Shaping a nanobody against a bacterial ester cyclase

A methionine, flexible and oily, sits in a loop of the target, an ester cyclase from a Bacteroidota bacterium. That loop, a nearby helix and short stretches of strand form the site for a nanobody. Every structure and outcome here comes from a computer prediction, with nothing measured in the laboratory.

Target sequence: MNKNEELVRNVFKVWETGNTEEIEQYTDSNFMEHTPDPAFKSDKKGIEYVKDLISTYREAFSNLKVDIKQVITNENKAVVYSTFKGKHTGMLNDIPPTNKEVSFDNIDIMEINNGKISGHWGIADNLNLMMQIGVLTEAELHPH

Starting nanobody: EVQLVESGGGLVQAGGSLRLSCVASGISLSSDALAWYRQPPGNERDWVATIKGDRTWYADSVKGRFTVSRDNAKNTLYLQMNSLEPEDTATYYCWDIDRDIWGQGTLVTVSS

Structure prediction before any mutation:
Amino acid sequence: MNKNEELVRNVFKVWETGNTEEIEQYTDSNFMEHTPDPAFKSDKKGIEYVKDLISTYREAFSNLKVDIKQVITNENKAVVYSTFKGKHTGMLNDIPPTNKEVSFDNIDIMEINNGKISGHWGIADNLNLMMQIGVLTEAELHPH
Amino acid sequence: EVQLVESGGGLVQAGGSLRLSCVASGISLSSDALAWYRQPPGNERDWVATIKGDRTWYADSVKGRFTVSRDNAKNTLYLQMNSLEPEDTATYYCWDIDRDIWGQGTLVTVSS
Repeated sequence: MNKNEELVRNVFKVWETGNTEEIEQYTDSNFMEHTPDPAFKSDKKGIEYVKDLISTYREAFSNLKVDIKQVITNENKAVVYSTFKGKHTGMLNDIPPTNKEVSFDNIDIMEINNGKISGHWGIADNLNLMMQIGVLTEAELHPH
Repeated sequence: EVQLVESGGGLVQAGGSLRLSCVASGISLSSDALAWYRQPPGNERDWVATIKGDRTWYADSVKGRFTVSRDNAKNTLYLQMNSLEPEDTATYYCWDIDRDIWGQGTLVTVSS
């Protein structure tokens, strides 16, 4: 396993453990998030944004697991295809717990400099998540 | 067997206070995510409050007036309701979210 793959796998372990202070070992001090989620409200930047995001997911979902499906690396980038799994037992923004099992896919692109993550782009399948917890229905997706 | 039993409901004047209890038997509540819901007469069940670990969350309509808490030694979930209003009239249910178990409810009536 190359160093860049090991690095990103270690980051996703922080999502499973919730030990958010550990993210600092893997993240450059000049880290930049390029695709902040407009629905995730945080006034924090850089590493603190990442810690806040992890804490939010861990509060919302019990037994959070990250099933890494593919990792593609070169010298300065990693792309991770993963599935997040858990149970909706806490608040997800303004959505109260539904007790539904969730499974939703994520793609993450990470820029790596000097053995640390310096940038991130990401997409989560939030549509599928919202349907699984009952916030959206088939009728709402097909209004006619 | 496994059940949740709510108590502490009743008739109270507007501005008054009540404390609801939800006692579990056959299971331990100590690590579970727990919630209070209420069903006003003729309406659907509405979320009131959630407790998970040391964190609590409240619906906007009750924030500042209601407090959810847990006593693990008594295996009991509480809802302290202060500054009650007639719109708080409902049957109140506790829910063990992790186990998907509901109580049978306790009626709260707030008179004007």

Residues are numbered sequentially along each chain, without an antibody numbering scheme. In the starting model, binder W47 and W57 rest against that methionine, target M91, while binder W95 lies along target P97, T98 and N99. Each trial alters the best design so far, called the incumbent, and is compared with it.

Q: Are R55K, W57Y and D98P together a good idea or a bad idea for binding?

A: A bad idea; predicted binding drops. In the incumbent, R55 in CDR2 forms a salt bridge with target E59, W57 covers target M91, and D98 in CDR3 makes a backbone hydrogen bond to target K87. The variant cannot be placed reliably. Tyrosine offers less surface than tryptophan and proline constrains the backbone, but no single change can be blamed.

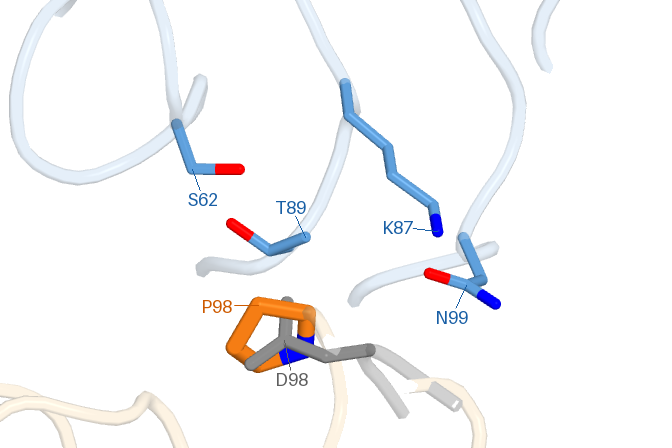
D98P near target K87, T89 and N99, with the old side chain gray, the new one orange and target residues blue. Here and below, any dashes link polar atoms that lie close in one sampled model; the text follows the consensus of the predictions, so the two can differ.

Q: What happens to binding when the binder carries T50R, K52D and D100E?

A: Predicted binding deteriorates. Binder K52 in CDR2 starts out hydrogen-bonded to target S62, T89 and the backbone of E59, whereas binder T50 and D100 only graze target P97 and N99, respectively. No dependable complex emerges. Aspartate cannot donate hydrogen bonds as lysine does, and arginine may crowd position 50, though these effects are not separated.

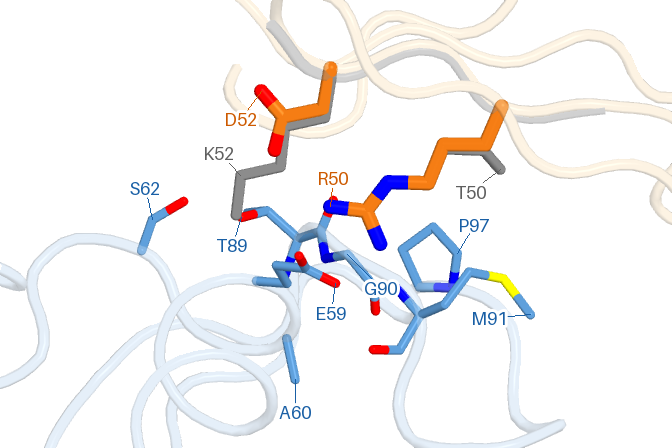
K52D and T50R, overlaid on the incumbent's pose, near target E59, S62, T89 and P97.

Q: Is the I97H variant predicted to strengthen or weaken binding?

A: It is predicted to weaken it. Binder I97 in CDR3 nestles among target T89, P97 and N99, with a backbone hydrogen bond to N99. With histidine, the binder's position becomes uncertain. A flat, polar ring is probably a poor substitute for a compact, branched hydrocarbon here.

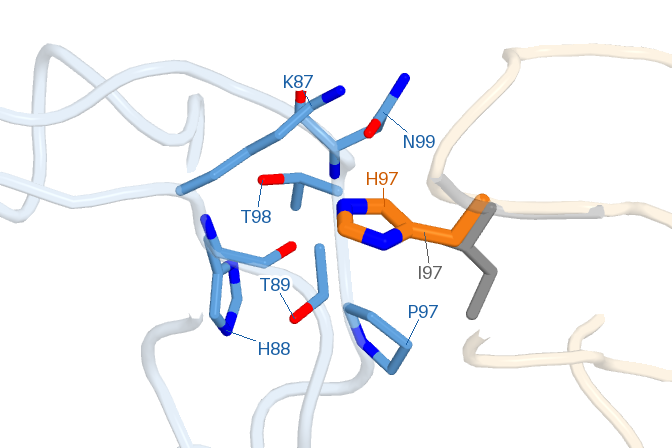
I97H, overlaid on the incumbent's pose, near target T89, P97 and N99.

Q: Does combining K52H, W57L and D98W raise predicted binding?

A: It doesn't; it lowers it. The changes affect the binder's hydrogen bonds around target E59, its cover over target M91 and its backbone link to target K87, and the model finds no convincing arrangement. Histidine lacks lysine's reach, leucine is smaller than tryptophan, and position 98 gains considerable bulk. Any of these could contribute.

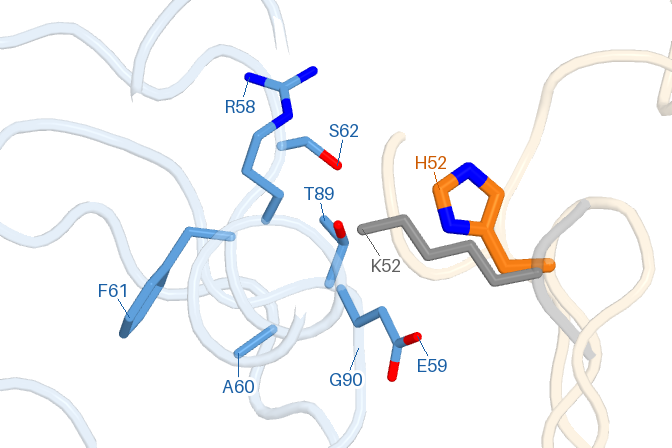
K52H, overlaid on the incumbent's pose, near target E59, S62 and T89.

Q: Is T50V a good idea or a bad idea for binding?

A: Neither, really; predicted binding holds steady. Threonine in this CDR2 position only brushes target P97, while valine, with a methyl in place of the hydroxyl, sits against both target M91 and P97. Binder Y37 gains a hydrogen bond to the backbone of target P97, and binder D100 engages target N99, but binder K52 loses its bond to target S62. These shifts bring no net gain, so the incumbent stays.

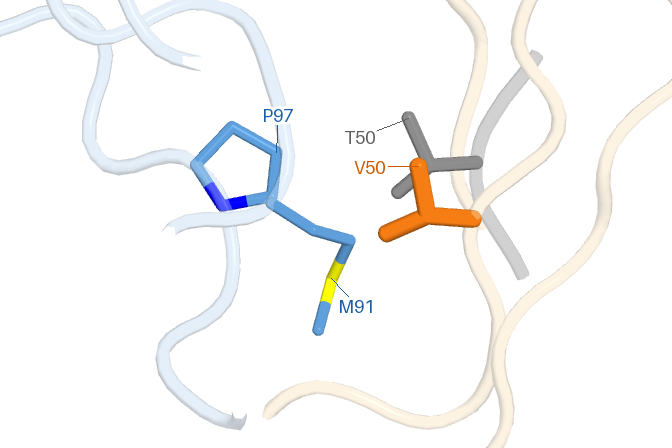
T50V beside target M91 and P97.

Q: What happens to binding when the binder carries D54S?

A: Predicted binding stays about level. Neither aspartate nor serine at this CDR2 position keeps a lasting contact with the target, which may be why removing the charge matters little. Binder Y37 picks up a hydrogen bond to the backbone of target P97, but the change is not kept.

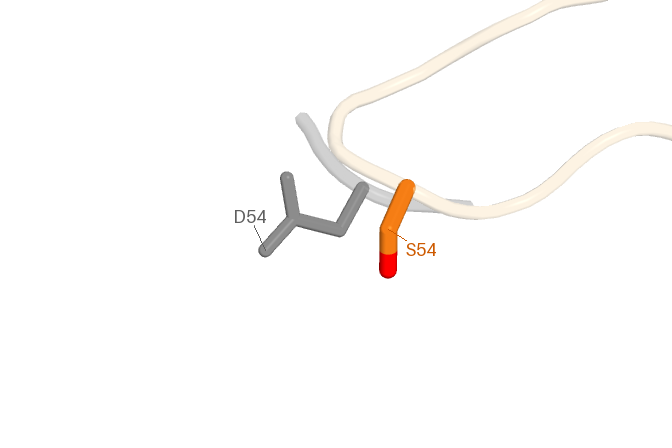
D54S, with no target residue close enough to be drawn.

Q: Is the D100E variant predicted to strengthen or weaken binding?

A: It is predicted to weaken it. Binder D100 in CDR3 makes only glancing contact with target N99, yet lengthening it by one carbon leaves the complex poorly defined. The charge is unchanged, and the contacts do not explain the loss.

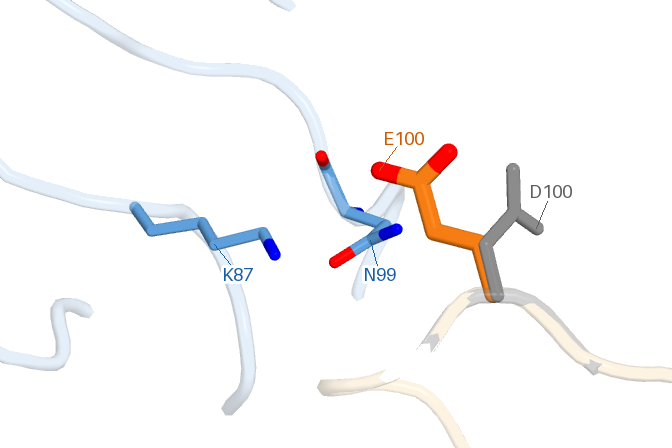
D100E, overlaid on the incumbent's pose, near target K87 and N99.

Q: Do A33N, W57M and I97Q together raise predicted binding?

A: They don't; they lower it. Binder A33 in CDR1 and I97 both touch target T89, and binder W57 meets target M91. The variant has no trustworthy placement. Amides in place of alanine and isoleucine may fit poorly around target T89, and methionine lacks tryptophan's broad face, but the individual costs are unknown.

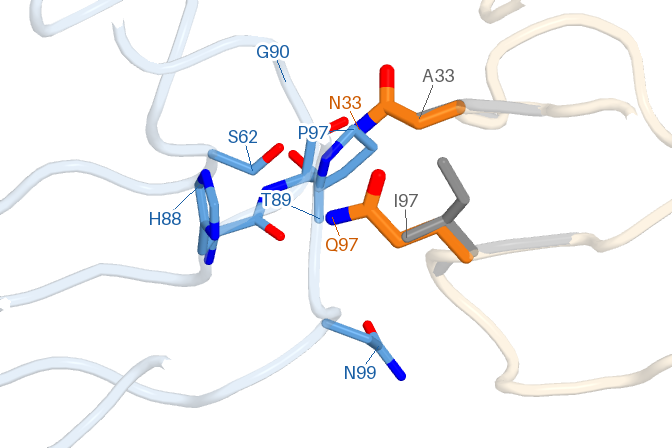
I97Q and A33N, overlaid on the incumbent's pose, near target T89, P97 and N99.

Q: Is D100S a good idea or a bad idea for binding?

A: A bad idea; predicted binding drops. Serine removes the charge beside target N99, and the binder no longer settles clearly on the site. Since both a longer acid and a small neutral residue do worse, aspartate may help shape CDR3 in a way its faint target contact does not reveal.

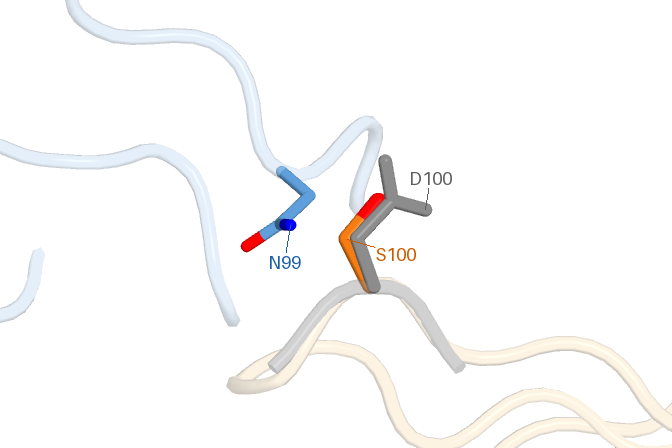
D100S beside target N99.

Q: What happens to binding when the binder carries I97L?

A: Predicted binding deteriorates. The isoleucine's fit against target T89, P97 and N99 gives way to an uncertain complex. Leucine is just as large and similarly oily, but branches one carbon farther from the backbone. Shape therefore seems to matter here as well as hydrophobicity.

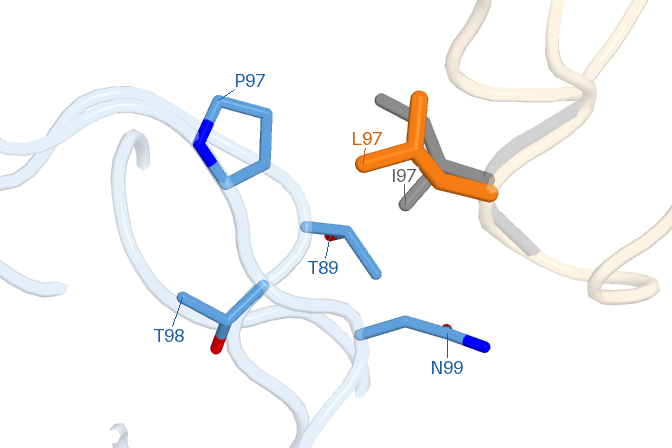
I97L, overlaid on the incumbent's pose, near target T89, P97 and N99.

Q: Is the variant with K52D, R55Q and I97P predicted to strengthen or weaken binding?

A: It is predicted to weaken it. Binder K52 and R55 both reach target E59, and this variant removes their positive charges while adding a negative one. Proline also lacks the backbone NH that other residues can offer target N99. No reliable complex appears, and either disruption could be responsible.

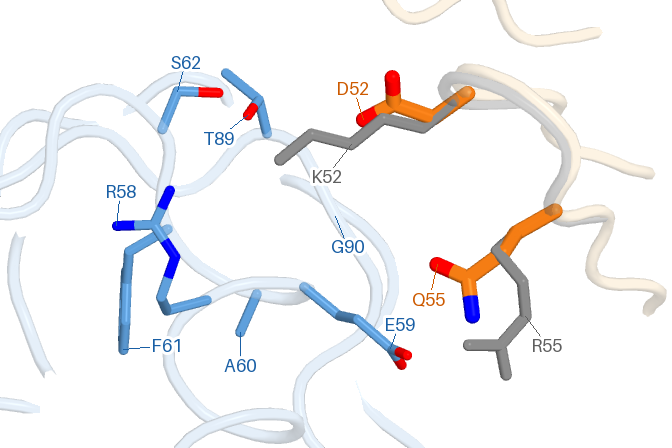
K52D and R55Q, overlaid on the incumbent's pose, near target R58, E59, S62 and T89.

Q: Does A33L raise predicted binding?

A: It doesn't; it lowers it. The binder's small alanine lies directly against target T89, and with leucine the model cannot settle on a placement. The likely explanation is too little room for a large side chain.

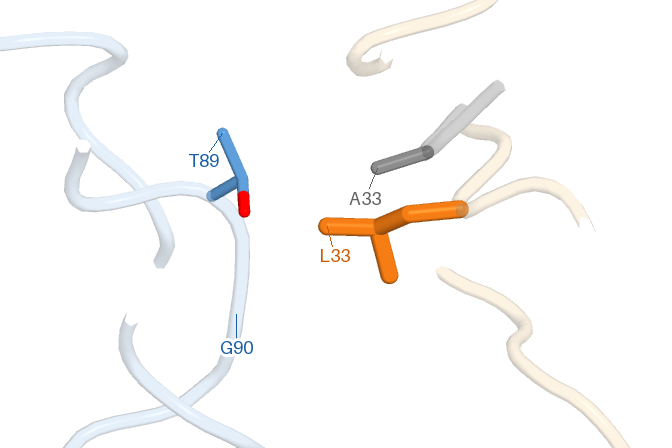
A33L beside target T89 and G90.

Q: Are A33S, R55K and I97V together a good idea or a bad idea for binding?

A: A good idea; predicted affinity rises, and this variant becomes the incumbent. Binder S33 stays small while adding a hydrogen bond to the backbone of target T89. Binder K55 keeps the salt bridge with target E59 and also lies against that residue. Binder V97, branched near the backbone like isoleucine, retains target T89 and P97 but gives up target N99, backbone bond included. Elsewhere, binder T50 now meets target M91, and binder K52 loses its bonds to target S62 and T89. The gain belongs to the set, as none of these changes is tested alone.

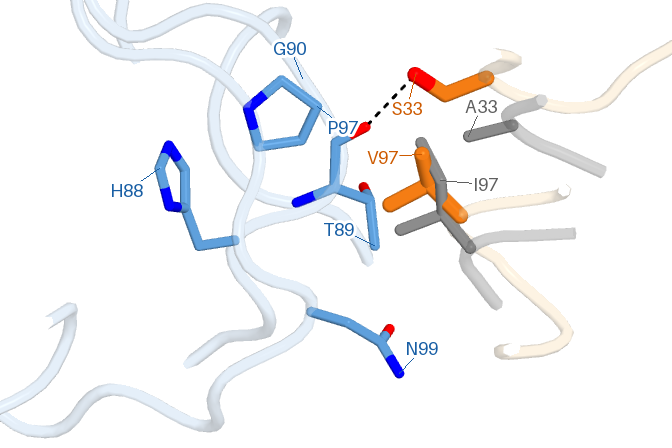
I97V and A33S near target T89, G90, P97 and N99.

Q: What happens to binding when the binder carries K52H, D98E and D100E?

A: Predicted binding deteriorates sharply. In the new incumbent, binder K52 bonds to the backbone of target E59, binder D98 skims target K87, T89 and N99, and binder D100 rests on target N99. The variant yields no dependable structure for the complex. D100E is harmful alone in the starting design, which makes it a suspect, though the other changes may add to the damage.

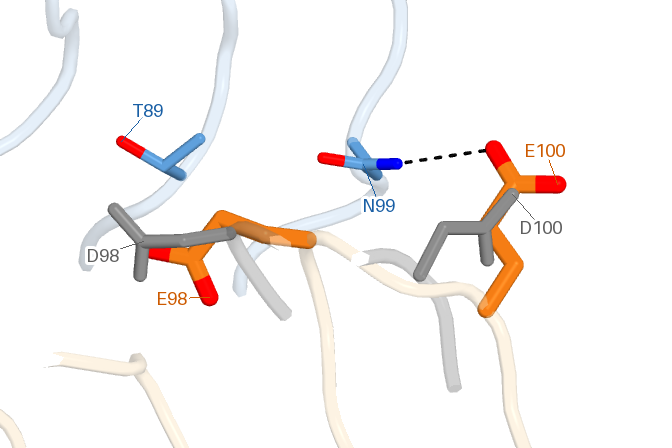
D98E and D100E near target T89 and N99.

Q: Is the D98G variant predicted to strengthen or weaken binding?

A: It is predicted to weaken it greatly. Binder D98 has only light contact with target K87, T89 and N99, yet glycine leaves the binder's placement in doubt. The contacts do not account for so large a loss. Perhaps the extra backbone freedom unsettles CDR3.

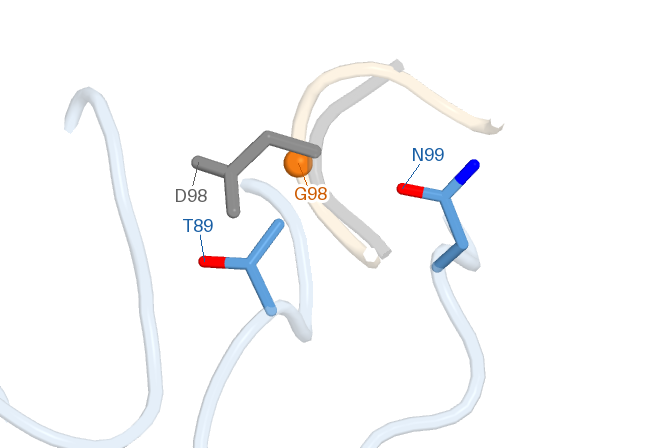
D98G near target T89 and N99.

Q: Does T50V raise predicted binding in the present incumbent?

A: It does, by a wide margin, and this variant becomes the incumbent. Binder T50 already sits against target M91 and P97, and valine keeps those neighbours, while binder K52 regains its hydrogen bond to target T89. A methyl plausibly suits this oily spot better than a hydroxyl. The same change is neutral in the starting design, so its value depends on the rest of the binder.

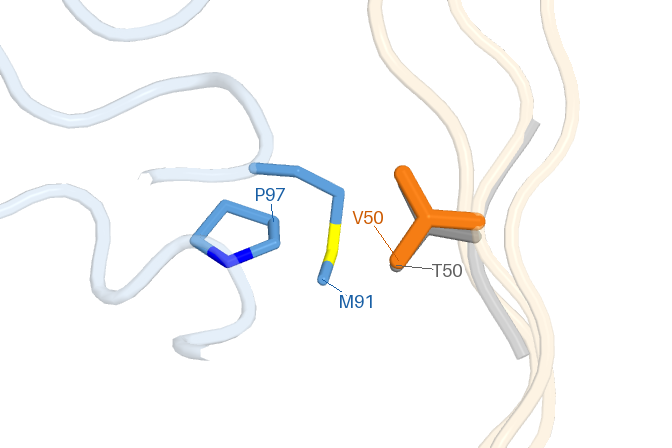
T50V beside target M91 and P97.

Q: Are V50Q, K55H and V97S together a good idea or a bad idea for binding?

A: A bad idea; predicted binding drops steeply, and the incumbent stays. Polar side chains replace the binder's valines, which meet target M91, P97 and T89, while mostly uncharged histidine replaces the lysine paired with target E59. The model cannot position the variant with confidence. Lost nonpolar contact and lost charge are both plausible causes.

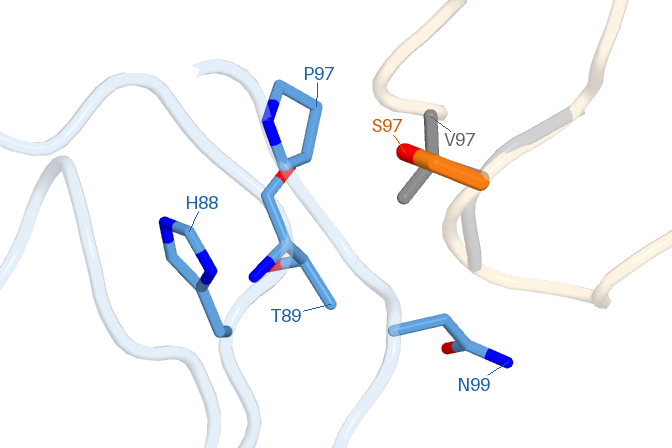
V97S, overlaid on the incumbent's pose, near target T89, P97 and N99.

The best design overall carries A33S, T50V, R55K and I97V. It is predicted to bind far better than the starting nanobody, although its modelled interface is only moderately certain.

Final nanobody: EVQLVESGGGLVQAGGSLRLSCVASGISLSSDSLAWYRQPPGNERDWVAVIKGDKTWYADSVKGRFTVSRDNAKNTLYLQMNSLEPEDTATYYCWDVDRDIWGQGTLVTVSS

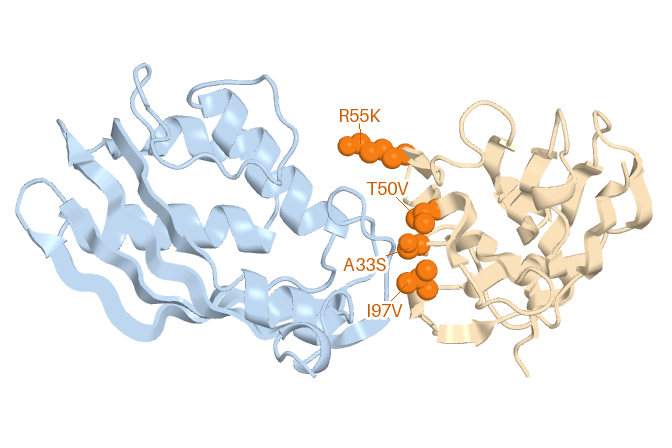
The final complex, with the target pale blue, the binder pale orange and the side chains that differ from the start as orange spheres.

The predictions favor a binder that covers the target's M91, P96 and P97 with nonpolar surface. Binder W47, W57 and W95 supply broad rings, V50 fits against target M91 and P97, and binder Y37 adds a hydrogen bond to the backbone of target P97. Around target T89, they favor compact side chains: serine or alanine at binder position 33, and valine or isoleucine at binder position 97. Near target E59, the best design uses lysines at binder position 52 for hydrogen bonding and 55 for a salt bridge.

The predictions argue against bulk at binder position 33 and against leucine or histidine at 97. Variants that remove the positive charge at 52 or 55, or replace W57, also fare worse, though always with other changes present. Finally, they favor keeping binder D98 and D100, whose replacement is costly even where they make little contact with the target.